How does an antibody grip a surface that is partly greasy, partly charged and partly bare backbone? This site, on a DUF309 domain-containing protein from Roseobacteraceae, combines proline-rich loop, neighbouring helices and several basic side chains. A binder has to cover the nonpolar patches while offering partners to the polar groups it takes out of water.

Target sequence: MTPPPAWRPPHAYVPGQTPRHADGLFDRFGFDIDDIKGSDRWGLALAFIRDGYFWEAHELLEPIWIALPEESAERRIVQGLIQMANAGLKRRMKRDKAVARLEAIAQDLLAGARGHPGKAILGLNDSEIEALWRSALHRLPQAI

Starting antibody Fv: VH: EVQLQESGPSLVKPSQTLSLTCSVTGDSITKGAWSWIRKFPGNKLEYMGYIEHDGDTIYHPSLKSRISITRDTSKNQYYLQLNSVTTEDTATYYCASNSRQVWGAGTTVTVSS VL: DIVLTQSPATLSVTPGDSVSLSCRASQSIDSYLHWYQQKSHESPRLLIKYASQSASGIPSRFSGSGSGTDFTLSINSVETEDFGMYFCQQEYSFPYTFGGGTKLEIK

Computed backbone of the complex, before any changes:
């Protein structure tokens, strides 16, 4: 496992509050569909969720999500992380109704993937998902 | 090459709703951010607002009670609605891509009885 | 709102002259300033992005400088096609704002 890149964007983009990033800023971070968990793009996306770069984490995760097979557990967990990041972003934008809705969506997606206790999906175990949730949303997932 | 084209009425009566369409070719409106900008007589420009890739909107505070920016991703179009117009809303209206920094040609709208 | 003040309002020159256009911001906008050219009945054309970066396809006689609050667009050896309106725009903080413009006209 390679450590994630240390690079960070100059700021977190929050629509209406901070400047939007130029196109292609993240294009240099690739991934291998056969080893997503070992990819720079994946590791950086997780680091961005932890560090509060929520719009940026969504941008990193979206190509990975698109590339994964429909109905896979991997696709569901990536989609759940995207919605977790979206909830974090909407919190920064003070869109409280959107935060609540996105949290519920993210929990449903991540709970489905966690239907296999003790099994890591894309290198994430239950404890790591919980830590990401706490970083993004400032509370534990409901019922687990 | 991204291209943007505004369409809609050139004359609107006071108190009515101004409705404009931006048709986008060469890029998807599900990527980046897409804006409406207007130029008043006398060459003053106002950034009215924009719609993000996820459909969320950011509006100029002075217009927030009257403005709506929406989209139809299946048509690759986005729209401006400006309610309760007055003669002070007479302007040339542009749509623009924020990320590409490309503007449409503009459409002149006159608000007059 | 961040106010952008452009000066001069009108600049009358002969082709071949070199000119500078000023844009001053009411607070620091770092380098989040863009310069546009607009001729009559045309869409605005991006010349300079992020204070000093030339947009694609822009002649080298156009250059930008500055950061913080004071910005300059320079045109070395003005050509006849350069006459028109020039305006700056900040993209640092919403609402994004524009300067009042400088009209570049033939003497």
């Amino acid at each position: 496992m390679t450590p994630p890149p240390a690079w960070r964007p100059p700021h977190a983009y929050v629509p209406g509050q901070t400047p939007r990033h130029a196109d292609g800023l993240f294009d240099r971070f690739g991934f291998d569909i056969d080893d997503i968990k070992g990819s720079d793009r994946w590791g950086l996306a997780l680091a961005f969720i932890r560090d509060g770069y929520f719009w940026e984490a969504h941008e990193l995760l979206e190509p990975i999500w698109i590339a994964l097979p429909e109905e896979s557990a991997e696709r569901r967990i990536v989609q759940g992380l995207i919605q977790m990041a979206n909830a974090g972003l909407k919190r920064r934008m003070k869109r409280d109704k959107a935060v609540a809705r996105l949290e519920a969506i993210a929990q449903d997606l991540l709970a489905g993937a966690r239907g296999h206790p003790g099994k890591a999906i894309l290198g994430l175990n239950d404890s790591e998902i919980e830590a990401l949730w706490r970083s993004a949303l400032h509370r534990l997932p409901q019922a687990i | 090459e991204v291209q943007l084209q505004e369409s809609g009425p050139s004359l609107v009566k006071p108190s009515q709703t101004l409705s404009l369409t931006c048709s986008v070719t060469g890029d998807s409106i599900t990527k980046g951010a897409w804006s409406w900008i207007r130029k008043f007589p006398g060459n003053k420009l106002e950034y009215m607002g924009y719609i993000e890739h996820d459909g969320d909107t950011i509006y100029h505070p002075s217009l927030k009670s009257r403005i709506s920016i929406t989209r139809d991703t299946s048509k690759n179009q986005y729209y401006l609605q400006l309610n309760s117009v007055t003669t002070e809303d007479t302007a040339t209206y542009y749509c623009a891509s924020n990320s590409r920094q490309v503007w449409g040609a503009g459409t002149t709208v006159t608000v007059s009885s | 709102d961040i106010v952008l003040t452009q000066s001069p309002a009108t600049l009358s020159v002969t082709p071949g002259d070199s000119v500078s256009l000023s844009c001053r911001a009411s607070q620091s906008i770092d380098s989040y300033l863009h310069w546009y050219q607009q001729k009559s009945h045309e869409s605005p054309r991006l010349l300079i992005k992020y204070a000093s970066q030339s947009a694609s396809g822009i002649p080298s006689r156009f250059s930008g400088s500055g950061s913080g609050t004071d910005f300059t667009l320079s045109i070395n050896s003005v050509e006849t096609e350069d006459f028109g309106m020039y305006f700056c725009q900040q993209e640092y903080s919403f609402p994004y704002t524009f300067g009042g413009g400088t009209k570049l006209e033939i003497k």

Numbering is sequential along each chain; binder residues are labelled VH or VL, and all others belong to the target. Every structure and binding effect here is a computed best guess, and none has been measured.

At the start, VH CDR-H2 makes most of the contacts, reaching Tyr13, Pro15, Gly16, Arg20, Lys90 and Arg95, while VL aromatics rest on Gly16 and Pro19. Each mutant is compared with the parent sequence, the best design so far.

## VH 31 and 52

What happens when VH Lys31 goes to Asn and VH Glu52 to Asp?

Prediction: The mutant is far less likely to bind, and the model cannot place it reliably. In the parent sequence, VH Lys31 pairs with Glu62, while VH Glu52 hydrogen-bonds to Tyr13, lies against Pro15 and pairs with Arg20. Asn has no charge and Asp has less reach, so either could be responsible.

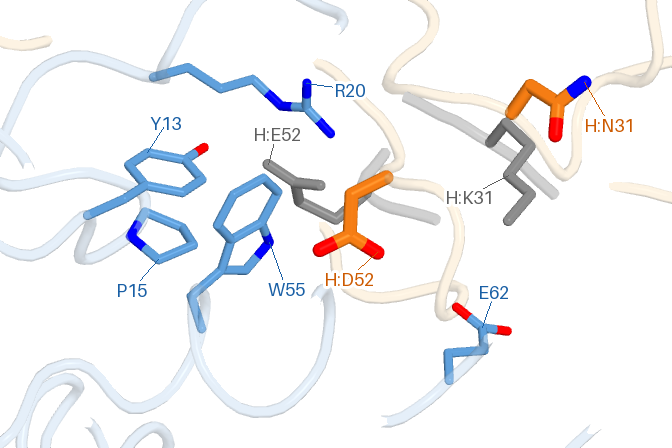
VH Lys31 to Asn and Glu52 to Asp, overlaid on the parent pose near Tyr13, Arg20 and Glu62, with old side chains gray, new ones orange and target residues blue. Here and below, any dashes link polar atoms that lie close in one sampled model; the text follows the consensus of the predictions, so the two can differ.

## VL 32, an acid

How does VL Tyr32 to Glu fare?

Prediction: It is predicted to impair binding severely, leaving the pose uncertain. The tyrosine rests on Pro19. Proline rings sit well against aromatic faces, and a carboxylate is probably a poor substitute.

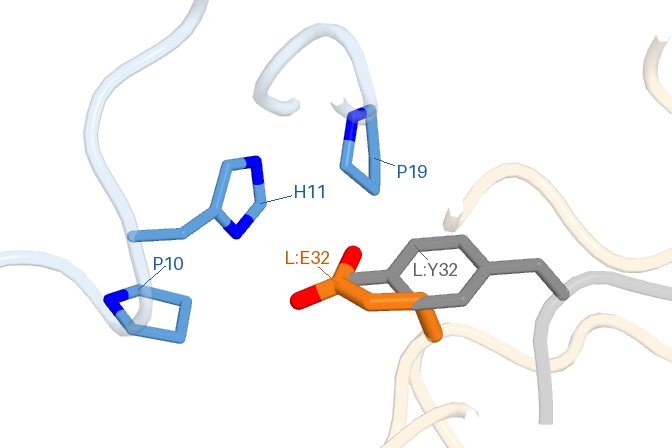
VL Tyr32 to Glu, with Pro10, His11 and Pro19.

## VL 32, another ring

And VL Tyr32 to Phe?

Prediction: Predicted affinity is lower, though the drop is smaller than with Glu. Phe keeps a ring that could cover Pro19, yet no dependable pose emerges. The hydroxyl seems to matter, for reasons the contacts do not reveal.

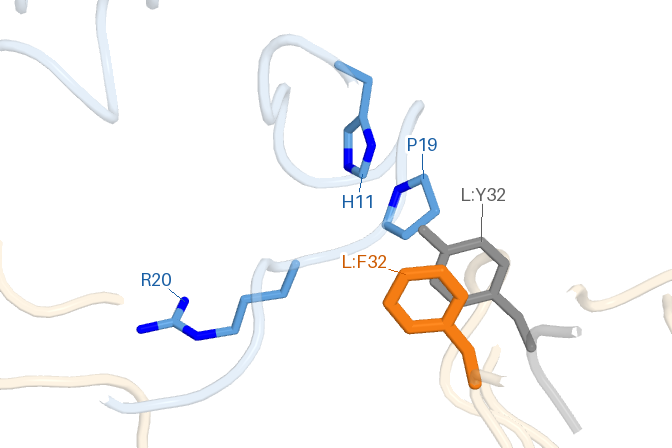
VL Tyr32 to Phe, with His11, Pro19 and Arg20.

## VH 57 and 58

What follows from VH Thr57 to Glu with VH Ile58 to Val?

Prediction: The mutant underperforms in silico, and its placement is doubtful. VH Thr57 bonds to Arg95 through its backbone, which Glu could in principle also do. VH Ile58 covers Pro15 and Gly16, and the shorter Val may cover them less well, but the mutations are not tested apart.

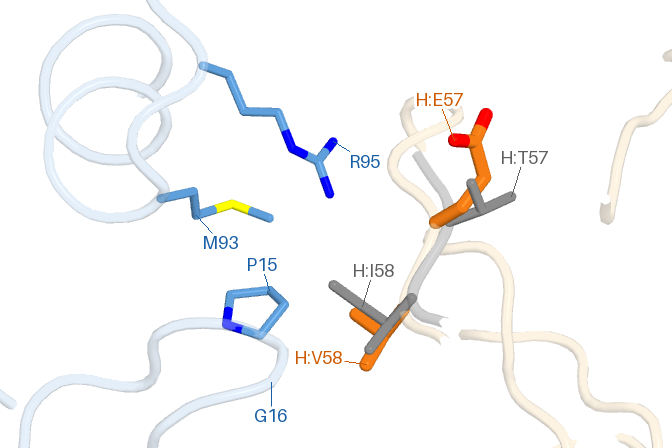
VH Thr57 to Glu and Ile58 to Val, with Pro15, Gly16 and Arg95.

## VH 32 and VL 50

Suppose VH Gly32 goes to Tyr and VL Tyr50 to Phe?

Prediction: The modelled interface deteriorates, with no settled pose. VH Gly32 only grazes Arg20, and VL Tyr50 brushes Arg20 and Ala22. Such light contacts explain little; added bulk or the missing hydroxyl could be the cause.

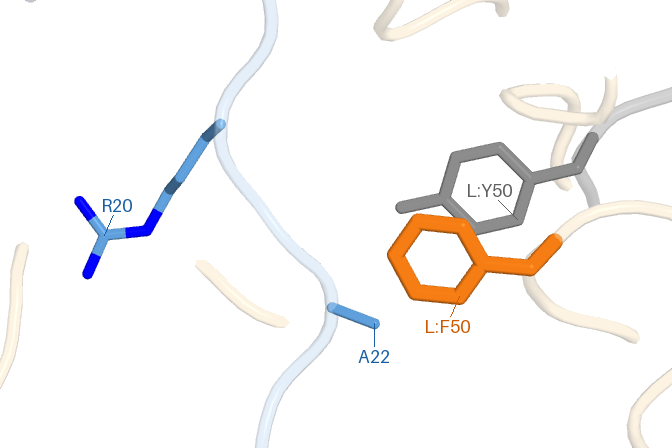
VL Tyr50 to Phe, with Arg20 and Ala22.

## VH 32 and 50

What about VH Gly32 to Pro with VH Tyr50 to Lys?

Prediction: Predicted affinity falls steeply, and the model finds no convincing arrangement. VH Tyr50 hydrogen-bonds to Tyr13 and the Gly16 backbone; Lys replaces its rigid ring with a flexible cation on a largely basic site. Pro may separately strain CDR-H1 beside Arg20.

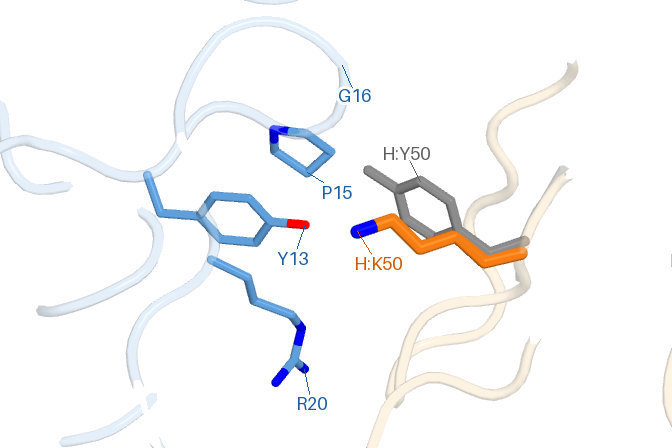
VH Tyr50 to Lys, overlaid on the parent pose near Tyr13, Gly16 and Arg20.

## VL 94

Does VL Phe94 to Trp make a difference?

Prediction: The modelled interface holds about level, so Phe stays. Both rings lie against Gly16, where the absence of a side chain exposes flat backbone. Either aromatic face apparently suffices.

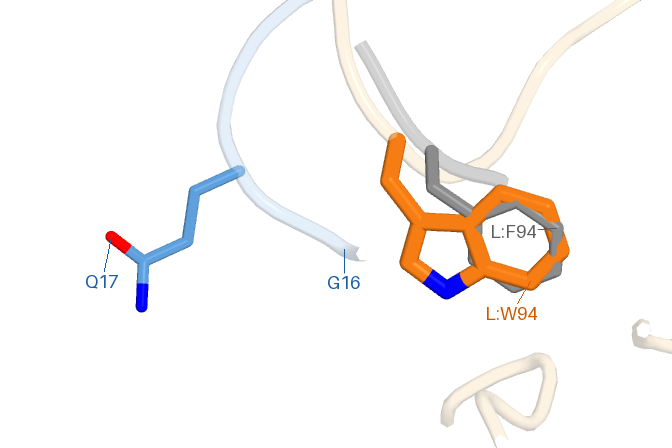
VL Phe94 to Trp, with Gly16 and Gln17.

## VH 99 and VL 92

What comes of VH Ser99 to Arg with VL Tyr92 to Gly?

Prediction: The mutant outperforms in silico and becomes the parent sequence, with both mutations kept. VH Ser99 scarcely reaches Arg20 and Asp23, whereas the long, positive Arg lies against Asp23 and forms a salt bridge. Meanwhile VL Gly92 gives up most of the tyrosine's contact with Pro19. The bridge is a plausible source of the gain, but neither mutation is isolated.

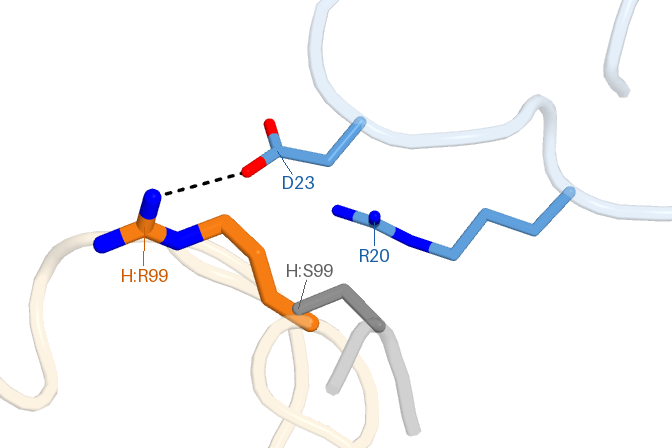
VH Ser99 to Arg, with Arg20 and Asp23.

## VH 100

How does the model respond to VH Arg100 to Pro?

Prediction: This mutant is less likely to bind. Neither residue touches the target consistently, so contacts offer no explanation. Proline restricts the backbone and might reshape CDR-H3.

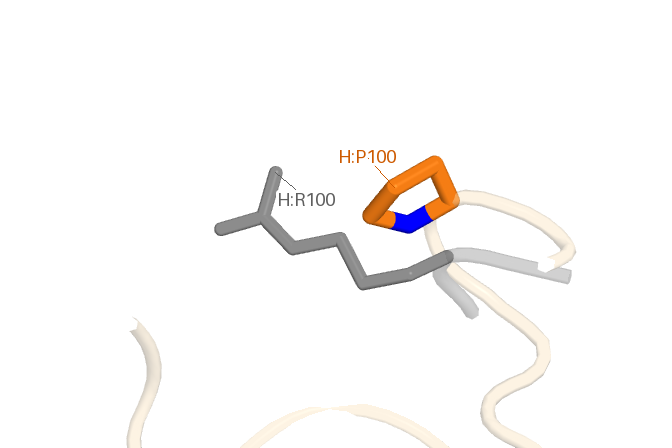
VH Arg100 to Pro, with no target residue near enough to draw.

## VH 33 and 56

What if VH Ala33 goes to Tyr and VH Asp56 to Leu?

Prediction: The pair is predicted to impair binding. VH Tyr33 presses on Arg20, which Ala now only skims, and VH Leu56 settles against Pro15 and Met93. VH Glu52 also gains packing on Arg20, and VH His53 a hydrogen bond to Glu59. However, the salt bridges from VH Asp56 to Lys90 and Arg95 vanish, as does that from VH Asp54 to Lys90. The new contacts probably cannot repay the lost charge pairing.

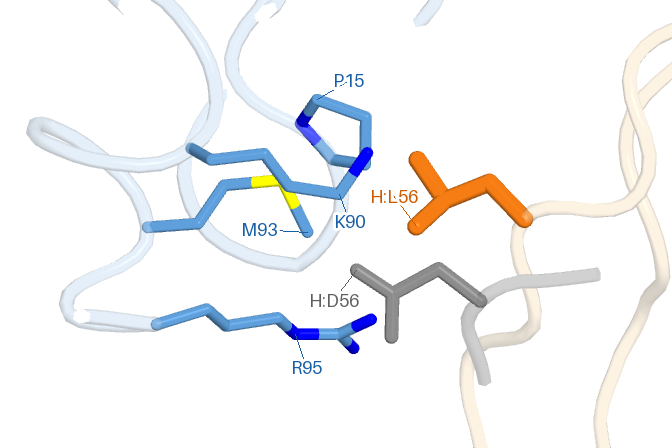
VH Asp56 to Leu, with Pro15, Lys90, Met93 and Arg95.

## VH 53

What does VH His53 to Tyr do?

Prediction: The modelled interface improves greatly, and this mutant becomes the parent sequence. Like the histidine, Tyr lies against His58, but it also hydrogen-bonds to Asn86. The longer side chain seems to preserve ring packing while delivering a hydroxyl to a helical partner previously out of reach.

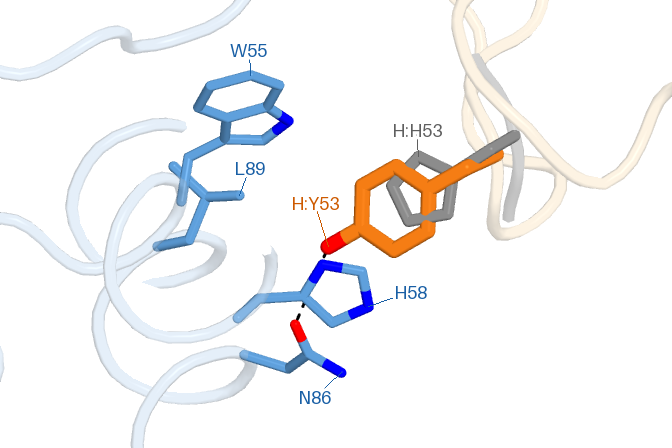
VH His53 to Tyr, with Trp55, His58, Asn86 and Leu89.

## VL 91

Does VL Glu91 to Ser matter?

Prediction: Predicted affinity is essentially unchanged, and Glu remains. Both residues are only fleetingly near Pro19, so the charge appears to contribute little.

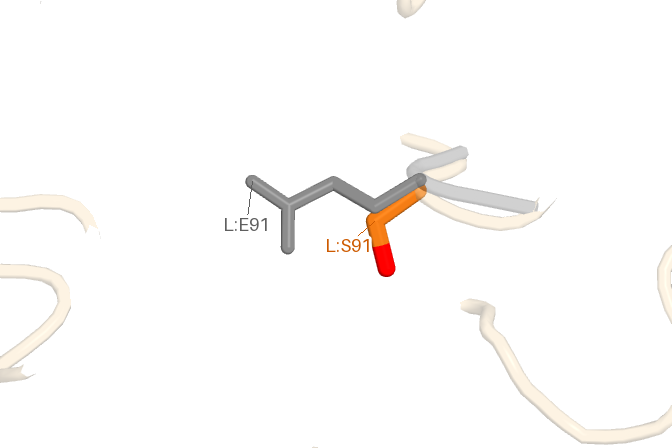
VL Glu91 to Ser, with no target residue close enough to show.

## VH 32

How about VH Gly32 to Arg?

Prediction: The mutant underperforms badly in silico. Arg, like Gly, hardly touches Arg20, so no lost contact explains this. Repulsion from Arg20 or disturbance of CDR-H1 by a large side chain is possible.

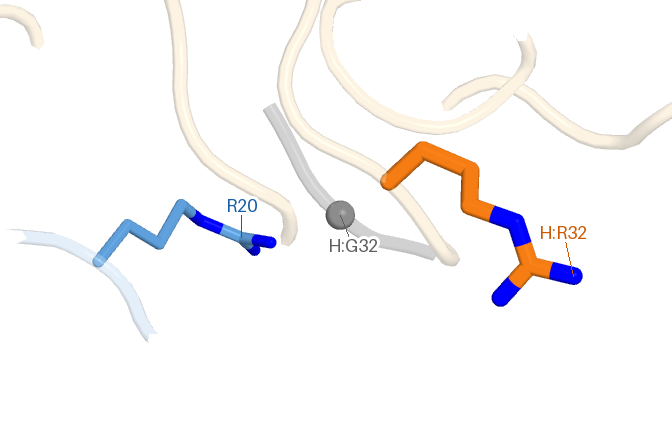
VH Gly32 to Arg, with Arg20.

## VH 98

What is the effect of VH Asn98 to Met?

Prediction: The mutant is about as likely to bind as the parent sequence, which keeps Asn. Polar amide and nonpolar thioether both stay at the fringe of Arg20, suggesting a tolerant position.

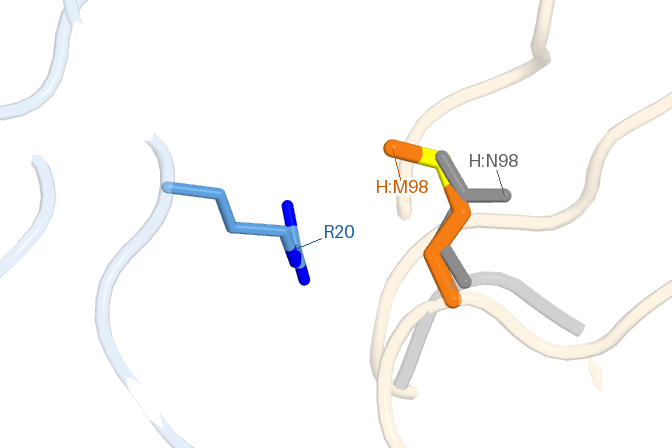
VH Asn98 to Met, with Arg20.

## VH 32 and 99

What happens with VH Gly32 to Asn and VH Arg99 back to Ser?

Prediction: The mutant performs comparably in silico, and neither mutation is kept. VH Ser99 loses the salt bridge to Asp23. VH Asn32 lightly meets Arg20 and Glu59, and VH Tyr53 gains contact with Trp55. Either these changes compensate or the bridge matters less than it appears to. VH 32 can evidently accept something other than glycine, at least in this combination.

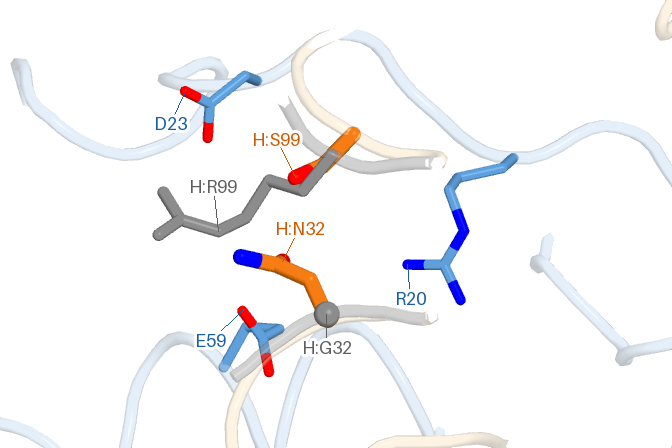
VH Gly32 to Asn and Arg99 to Ser, with Arg20, Asp23 and Glu59.

## VH 56 and VL 32

Where do VH Asp56 to Glu and VL Tyr32 to Leu lead?

Prediction: The modelled interface deteriorates sharply, and the pose becomes unreliable. VH Asp56 fits against Lys90 and pairs with it and Arg95; Glu retains the charge but alters the reach. Leu removes the aromatic face from Pro19. Since other mutations at VL 32 are unfavorable by themselves, the loss cannot be pinned on Glu.

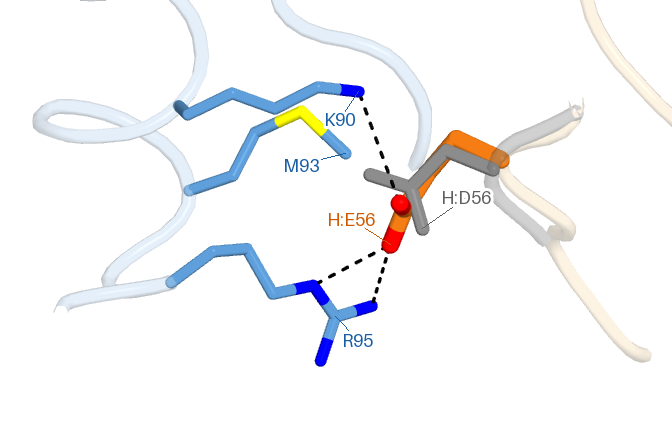
VH Asp56 to Glu, with Lys90, Met93 and Arg95.

## VH 58

And VH Ile58 to Arg?

Prediction: By the model, binding is much less likely, with no trustworthy pose. Ile provides a compact nonpolar cover for Pro15 and Gly16. Arg probably fits this patch poorly and brings positive charge near Arg95.

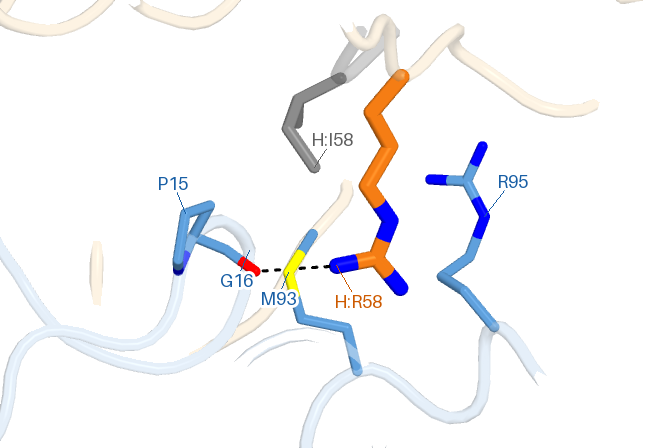
VH Ile58 to Arg, with Pro15, Gly16 and Arg95.

## What does this target want?

The best design carries VH His53 to Tyr, VH Ser99 to Arg and VL Tyr92 to Gly. Its predicted binding is far better than that of the start, and its interface is confidently modelled.

Final sequence: VH: EVQLQESGPSLVKPSQTLSLTCSVTGDSITKGAWSWIRKFPGNKLEYMGYIEYDGDTIYHPSLKSRISITRDTSKNQYYLQLNSVTTEDTATYYCASNRRQVWGAGTTVTVSS VL: DIVLTQSPATLSVTPGDSVSLSCRASQSIDSYLHWYQQKSHESPRLLIKYASQSASGIPSRFSGSGSGTDFTLSINSVETEDFGMYFCQQEGSFPYTFGGGTKLEIK

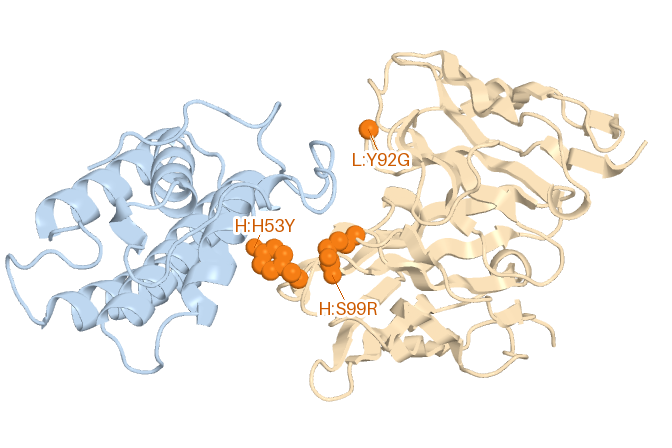
The whole final complex, with the target pale blue, the binder pale orange and side chains that differ from the start as orange spheres.

The predictions favor an interface built on CDR-H2. Tyr at VH 53, the clearest single gain, joins ring packing on His58 to a hydrogen bond with Asn86. Acids meet the basic residues: VH Glu52 faces Arg20, VH Asp54 faces Lys90, and VH Asp56 faces Lys90 and Arg95. VH Tyr50 and the backbone of VH Thr57 supply hydrogen bonds, although these residues and the acids are never varied alone.

Along the target loop, the model prefers nonpolar Ile at VH 58, Tyr specifically at VL 32 over Pro19, and an aromatic at VL 94 over Gly16, while VL Tyr50 rests on Ala22. Arg at VH 99 complements Asp23 but may be dispensable, and VL 91 and VH 98 tolerate the changes tried.

The predictions argue against Arg at VH 32 or 58, Pro at VH 100 and replacing VL Tyr32, and, more tentatively, against trading the CDR-H2 salt bridges for nonpolar contact.